Designing a helical minibinder against a DUF6455 protein

A lone tryptophan marks the binding site on this DUF6455 domain-containing protein from Hyphomicrobiales. It lies in a helix beside an isoleucine, forming a nonpolar patch among charged side chains, and a 93-residue minibinder is modelled against it. All structures and binding effects here are computed predictions, so experiments might show something different.

Target sequence: MFSIRNLFDHSGNQLLFQAMLDKLGLRQAILTRHNSGTVMRRAEERCAECGREESCRIWLDEMDEPIEAPRFCRNHDLFERLKHDIEAEELLQTAR

Starting binder: NLAIIIIQILRELAEKAIRKLKKQLKKVRERRERRRERARERGGLSEERRRVFREMEADDEEQERRLRARIRAIRENFLEAVAFILLIAAHLA

In silico complex, binder last:
């Protein structure tokens, strides 16, 4: 039963990815990219291949006010890039 | 006169960046303390939960190190810029 649930838990990995975006405050940054559909699909594929879903659930439950995704996350580099996008946008708004 | 204006602008930029980094550093330190307090209150943690806790602590320690290094670098770069500006001003006087 446990392995059957894991085999069919693709929507569960998508929910973990969405929860990570929300916890890091990066949902708008990824949605405003011109290739957002491709970025989202590839990120979800990395989550499906991750193998650390329980660790991710525990991290999401225990981490408080994170500034960075966990190092074990295969989307860590993506999230750091999205943080850069937000910082760059903030600089442009203050430069006006 | 121009050198003083440039140095004041650089100072304000450095101070703003350092304040932002210090706020992030304070957040990391406070959540590490809250997590340690929760860990002391919980018994019978699962092996996977203990693993994640260790990884969270290692990640937070690295984040603090990087934030302190960034603050140090901003200070050093500012001082180097001030020294350079003053040397130029002395040559133009």
């Amino acid at each position: 039963m446990f392995s059957i649930r894991n085999l069919f838990d693709h929507s569960g990995n998508q929910l973990l990815f969405q929860a990570m975006l929300d916890k890091l405050g990066l949902r708008q940054a990824i949605l405003t990219r011109h290739n957002s559909g491709t970025v989202m699909r590839r990120a979800e594929e990395r989550c499906a291949e991750c193998g650390r879903e329980e660790s991710c659930r525990i991290w999401l439950d225990e981490m408080d006010e994170p500034i960075e995704a966990p190092r074990f996350c295969r989307n860590h580099d993506l999230f750091e890039r999205l943080k850069h996008d937000i910082e760059a946008e903030e600089l442009l708004q203050t430069a006006r | 006169n121009l050198a003083i204006i440039i140095i004041q602008i650089l100072r304000e930029l450095a101070e703003k960046a350092i304040r932002k980094l210090k706020k992030q550093l304070k957040k990391v330190r406070e959540r590490r303390e809250r997590r340690r307090e929760r860990a002391r209150e919980r018994g019978g943690l699962s092996e996977e939960r203990r693993r994640v806790f260790r990884e969270m602590e290692a990640d937070d320690e690295e984040q603090e190190r990087r934030l302190r290094a960034r603050i140090r670098a901003i200070r050093e770069n500012f001082l180097e810029a001030v020294a350079f500006i003053l040397l130029i001003a002395a040559h133009l006087a």

In the starting complex, Val52 and Met56 of the binder's second helix cover that tryptophan, target Trp59. On the same helix, Glu48 and Glu55 pair with target Arg52, and Asp59 hydrogen-bonds to the backbone of target Arg71. The first helix presents Arg34 to target Asp64, and Arg38 and Arg42 to target Glu62. Each variant is built from and compared with the reference, meaning the best design so far, which at the outset is the starting binder.

1. The E48Q variant's predicted engagement with the target remains steady. Binder Glu48 forms a salt bridge with target Arg52 and a hydrogen bond with Ser55. The neutral glutamine gives up both and rests against target Glu54 and Ile58, which suggests that the charge is dispensable or that packing makes up for it. The reference is unchanged.

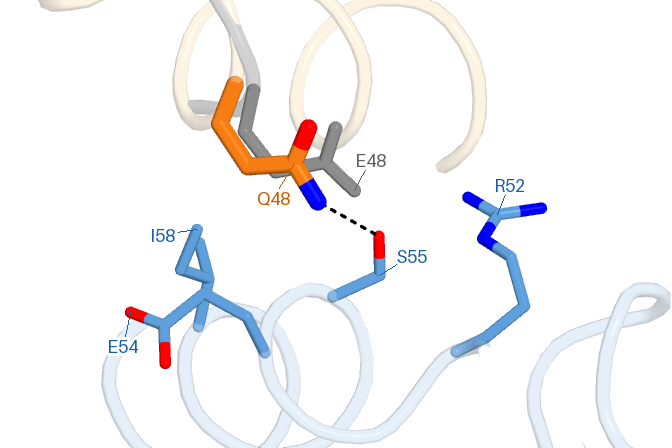
E48Q is shown with target Arg52, Glu54, Ser55 and Ile58, with the old side chain in gray, the new in orange and target residues in blue. Throughout, dashed lines are the polar contacts of just the one model drawn; the text follows the consensus of the predictions, so the two can differ.

2. Following K27N+E48I+R51S+L67F, modelled binding is essentially unaltered. In the second helix, Ile48 lies against target Glu54 and Ile58 much as the glutamine does, Ser51 removes a positive charge from beside target Arg52, and Phe67 reaches target Ile67. In the first helix, Asn27 loses a glancing contact with target Glu65. These changes may be individually small or may cancel, and none is kept.

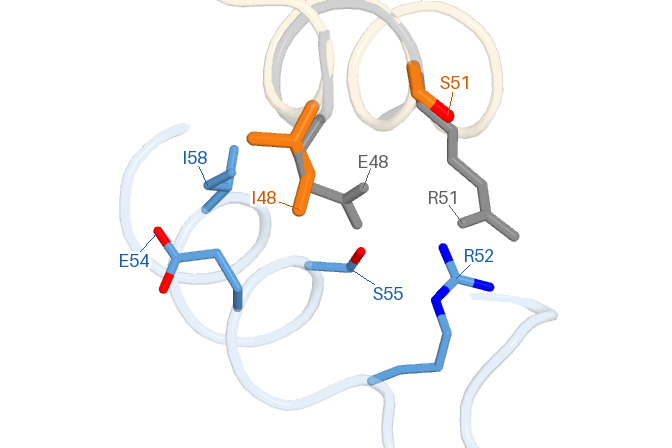
E48I and R51S are shown with target Arg52, Glu54, Ser55 and Ile58.

3. The V52R+D59E form of the binder is predicted to grip the target far less tightly. No reliable arrangement of the complex emerges, so only the old contacts offer clues. Binder Val52 fits against target Ser55, Ile58 and Trp59, where a long, charged arginine is probably hard to accommodate. Lengthening binder Asp59 could also spoil its hydrogen bond to the backbone of target Arg71. Either replacement may be responsible, and both are dropped.

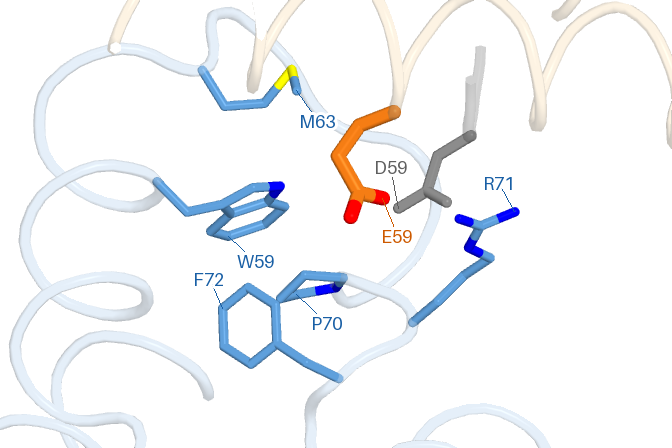
D59E is shown with target Trp59, Met63, Pro70, Arg71 and Phe72.

4. R42Y+R51Y pushes predicted binding sharply downward. Tyr42 loses the arginine's salt bridge to target Glu62, while Tyr51 lies against target Arg52. Binder Glu48 and Glu55 both lose their salt bridges to that arginine, and pick up contacts with the target's Ser55 backbone and Phe72, respectively. The bulky ring at position 51 may disturb the charge pairing around it, though the two tyrosines are not tested apart. The reference stands.

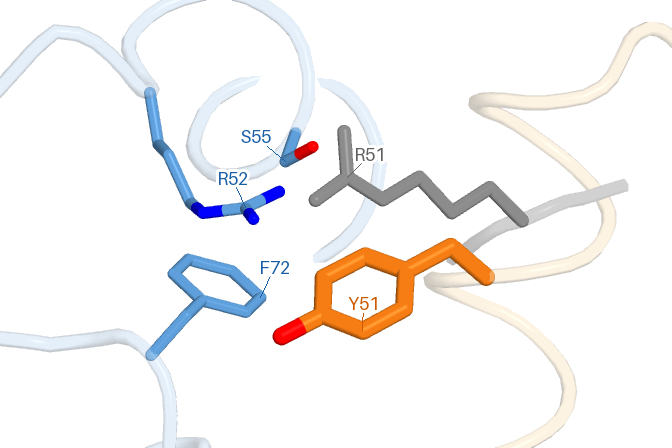
R51Y is shown with target Arg52, Ser55 and Phe72.

5. With R42H+L67E in place, the binder appears to match the reference in predicted binding. His42 makes no lasting contact, and binder Glu67 only grazes target Ile67. The bridge from position 42 to target Glu62 is again absent, so its loss alone is unlikely to explain the fall in variant 4. Neither replacement is retained.

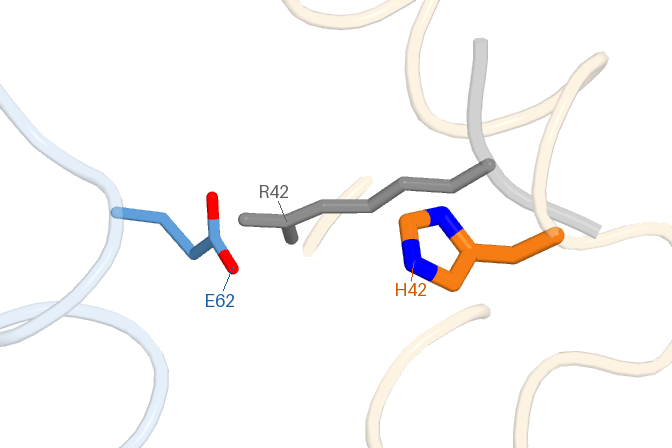
R42H is shown with target Glu62.

6. The K27I variant's computed engagement with the target intensifies. Lys27, in the binder's first helix, scarcely reaches Glu65 in a target loop, whereas isoleucine settles against it. A glutamate has nonpolar carbons as well as a charged tip, and a compact, branched side chain may use that surface better than a flexible lysine does. This variant becomes the reference.

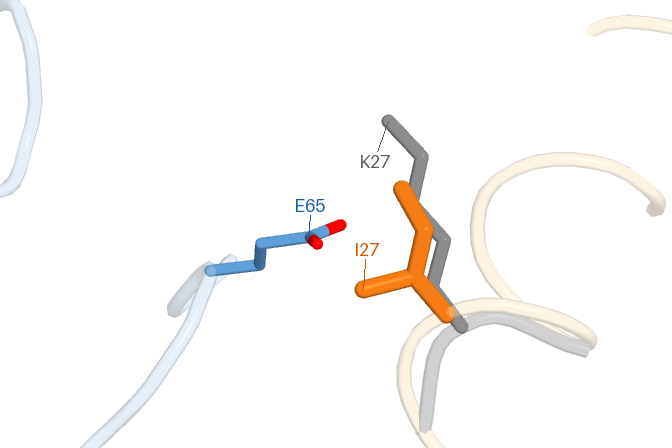
K27I is shown with target Glu65.

7. Following R31E+E64L, predicted binding is enhanced. Binder Arg31 touches target Met63 and hydrogen-bonds to the backbone of Glu65. Its successor, Glu31, lies against target Asp64 and bonds to the backbone of both Asp64 and Glu65. A carboxylate can accept hydrogen bonds from a loop's amide groups, which may outweigh repulsion from the nearby Asp64 side chain. Binder position 64 makes no stable contact before or after, but leucine could contribute indirectly, so the credit cannot be divided. Both replacements enter the reference.

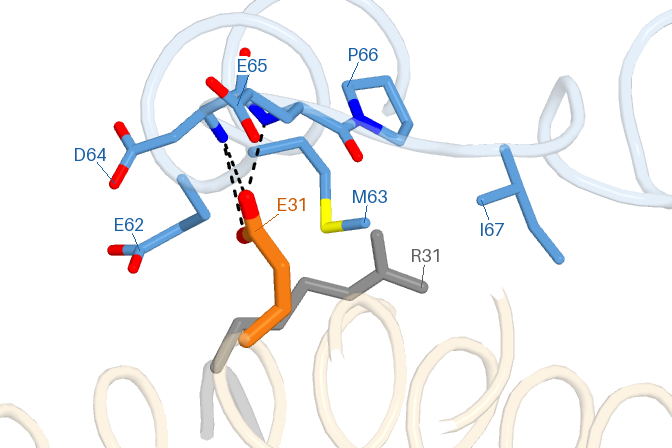
R31E is shown with target Glu62, Met63, Asp64, Glu65, Pro66 and Ile67.

8. E12R moves predicted binding essentially nowhere. Neither glutamate nor arginine at this first-helix position holds a contact with the target, so the charge reversal seems to have nothing to act on in this pose. The reference keeps Glu12.

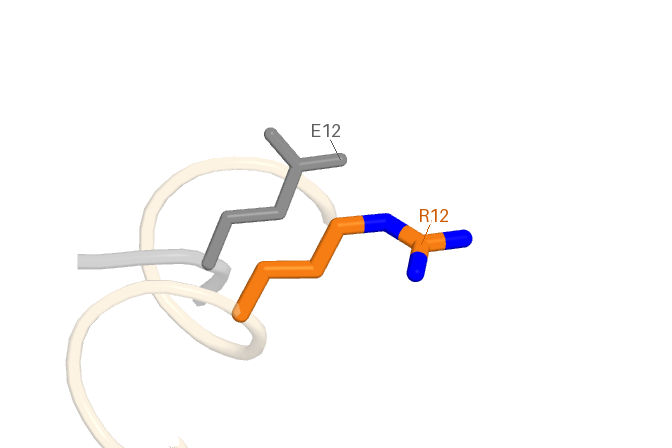
E12R is shown with no target residue close enough to be drawn.

9. The I9T+E12R+L13V+K20M form is predicted to grip the target more tightly. Positions 9, 12 and 13, previously out of contact, now meet the target's C-terminal helix. Thr9 touches target Ala95, Arg12 hydrogen-bonds to the backbone of Thr94, and Val13 nestles among Leu91, Thr94 and Ala95. Met20 trades the lysine's salt bridge with target Glu87 for packing along Glu87 and Glu90. Binder Lys16 and Ala17 also close on target Leu91, and binder Gln24 bonds to Glu87, although Ile27 leaves target Glu65. The gain probably comes from this extended contact between helices. E12R does nothing alone, and its share here is unknown. All four replacements are carried forward.

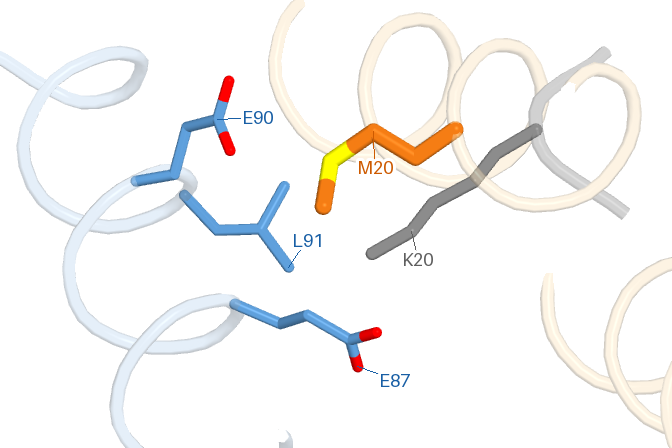
K20M is shown with target Glu87, Glu90 and Leu91.

10. With E30R+R34K in place, the binder is expected to match the reference. Arg30 adds a salt bridge to target Glu65, and Lys34 preserves the one to Asp64, while binder Glu31 shifts its packing from target Met63 to Glu65. Exposed ion pairs compete with water, which may explain why the extra bridge brings no clear benefit. The pair is not adopted.

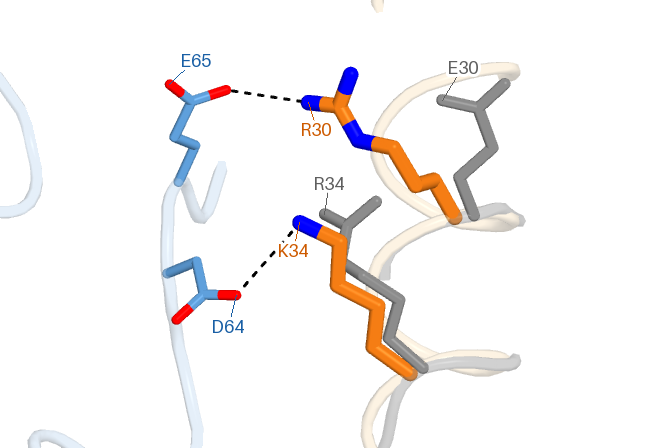
R34K and E30R are shown with target Asp64 and Glu65.

11. The K16M variant's predicted engagement with the target fades. Binder Lys16 lies across target Glu90, Leu91 and Thr94 and forms a salt bridge with Glu90. Methionine, similar in reach but uncharged, keeps none of these contacts. Binder Thr9, Arg12 and Val13 also lose their respective holds on target Ala95, Thr94 and Leu91, while Ile27 returns to Glu65. The lysine therefore seems to anchor this whole stretch of helix, and it stays in the reference.

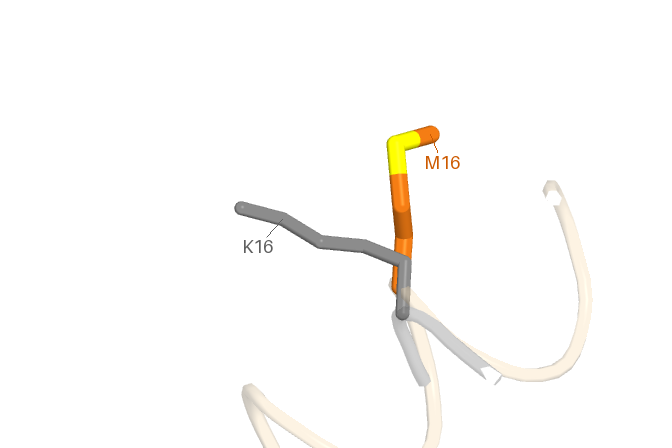
K16M is shown with the old binder laid onto the new pose and no target residue close enough to be drawn.

12. Following A17F+M20W+Q24I+D59Q, modelled binding is reduced. Phe17 loses the alanine's contact with target Leu91, Trp20 only brushes Glu87, and Ile24 stays on target Ile67 but cannot hydrogen-bond to Glu87. Binder Thr9, Arg12 and Val13 again lose contacts. In the second helix, Gln59 keeps the bond to the target's Arg71 backbone and adds one to that of Ala69. The losses cluster in the first helix, suggesting that large rings prevent its close approach, though no replacement is isolated. All are discarded.

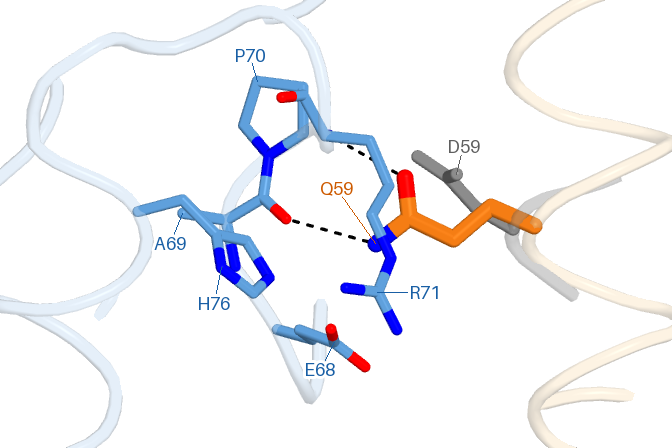
D59Q is shown with target Glu68, Ala69, Pro70, Arg71 and His76.

13. The R51L form is predicted to grip the target about as tightly as the reference. Binder Arg51 touches target Arg52 despite their like charges. Leucine makes no lasting contact, and binder Glu48 loses its hydrogen bond to target Ser55. Relief from repulsion may offset these losses, or the position may simply contribute little. Arg51 remains.

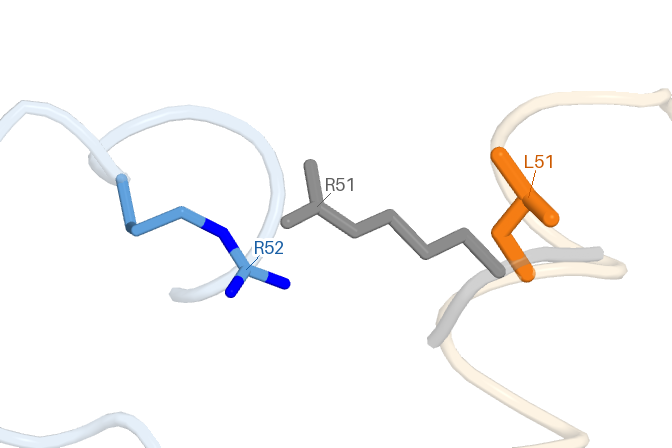
R51L is shown with target Arg52.

14. R42A pushes computed binding neither up nor down. Alanine removes the salt bridge to target Glu62; binder Arg49 also loses its bridge to Asp61, and Glu31 its contact with Met63. As in variant 5, Arg42 appears dispensable, perhaps because binder Arg38 and Arg49 also pair with Glu62. The reference is unchanged.

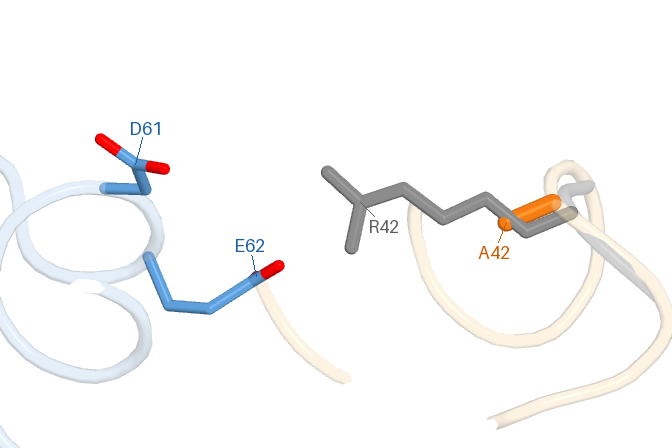
R42A is shown with target Asp61 and Glu62.

15. With L25I+R34K in place, the binder appears to equal the reference in modelled binding. Position 25 has no stable target contact with either side chain, and Lys34 takes over the arginine's bridge to target Asp64, suggesting that either positive group serves. Binder Gln63 leaves target Ile67 without evident cost. Neither replacement is kept.

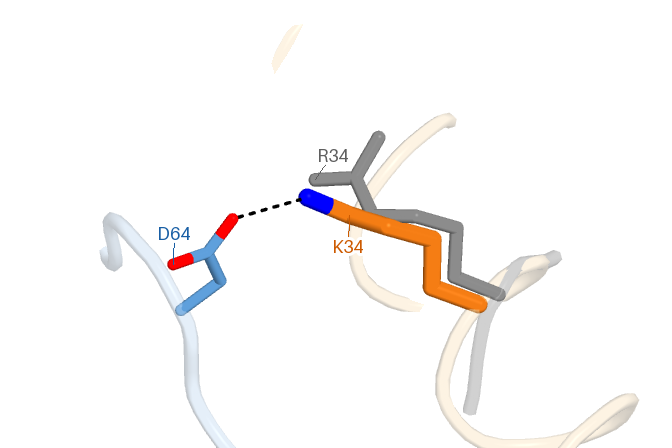
R34K is shown with target Asp64.

16. The L25I+R34K+E76R+L79P variant's predicted engagement holds steady. Lys34 again pairs with target Asp64, while Ile25 and the second-helix residues Arg76 and Pro79 stay out of contact. Proline usually disrupts a helix, but here it may lie too far from the contacting segment to affect the interface. The reference stands.

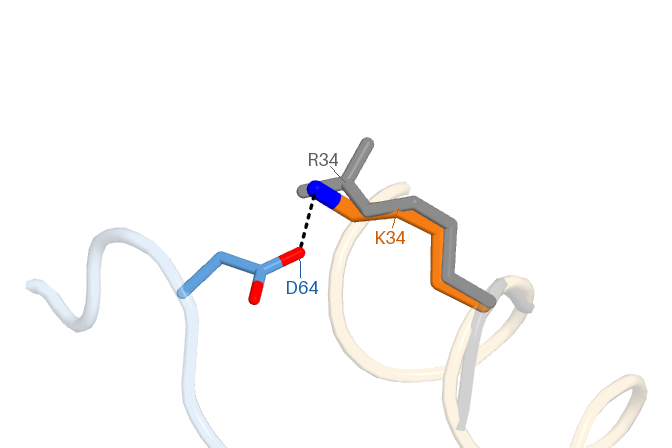
R34K is shown beside target Asp64.

17. Following R12E+K16A+E31Q+L67A, predicted binding is reduced. Glu12 loses the backbone bond to target Thr94, Ala16 loses the lysine's contacts with Glu90, Leu91 and Thr94, and binder Thr9 and Val13 give up packing on the same helix. Gln31 retains the backbone bonds to target Asp64 and Glu65, and Ala67 loses only a faint contact with target Ile67. The resemblance to variant 11 points to the loss of Lys16, although the other replacements may contribute. None is retained.

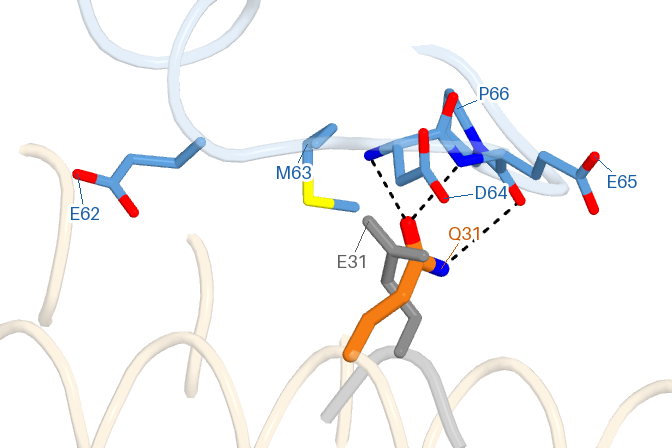
E31Q is shown with target Glu62, Met63, Asp64, Glu65 and Pro66.

The best design overall is variant 9, which carries I9T+E12R+L13V+K20M+K27I+R31E+E64L and is predicted to bind far better than the starting binder, with a confidently modelled interface.

Final binder: NLAIIIIQTLRRVAEKAIRMLKKQLKIVREERERRRERARERGGLSEERRRVFREMEADDEEQLRRLRARIRAIRENFLEAVAFILLIAAHLA

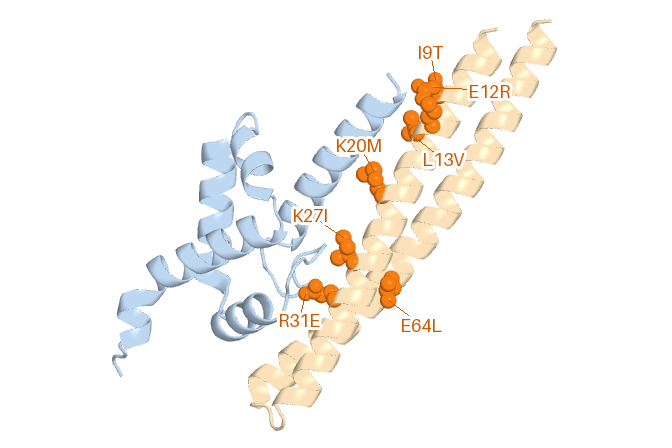
The whole final complex is shown with the target in pale blue, the binder in pale orange and the side chains that differ from the start as orange spheres.

The predictions favor a binder that covers the target's Trp59 patch, follows the adjoining loop and reaches the C-terminal helix. At the patch, the favored design has nonpolar Val52 and Met56, flanked by Glu55 for target Arg52 and by Asp59 for the Arg71 backbone. Positive side chains at binder positions 34, 38 and 49 meet target Asp61, Glu62 and Asp64. Along the loop, isoleucine suits position 27, and a hydrogen-bond acceptor at 31 engages the target backbone.

Against the C-terminal helix, the clearest preference is for binder Lys16, which supplies both packing and a charge for target Glu90. It is accompanied by compact side chains at 9, 13 and 17, methionine at 20, and hydrogen bonds from Arg12 and Gln24. Binder positions 42, 48 and 51 tolerate several replacements without gain. The predictions argue against removing Lys16 and, less certainly because these changes occur only in combinations, against arginine at 52 with glutamate at 59, tyrosines at 42 and 51, and large aromatic rings at 17 and 20.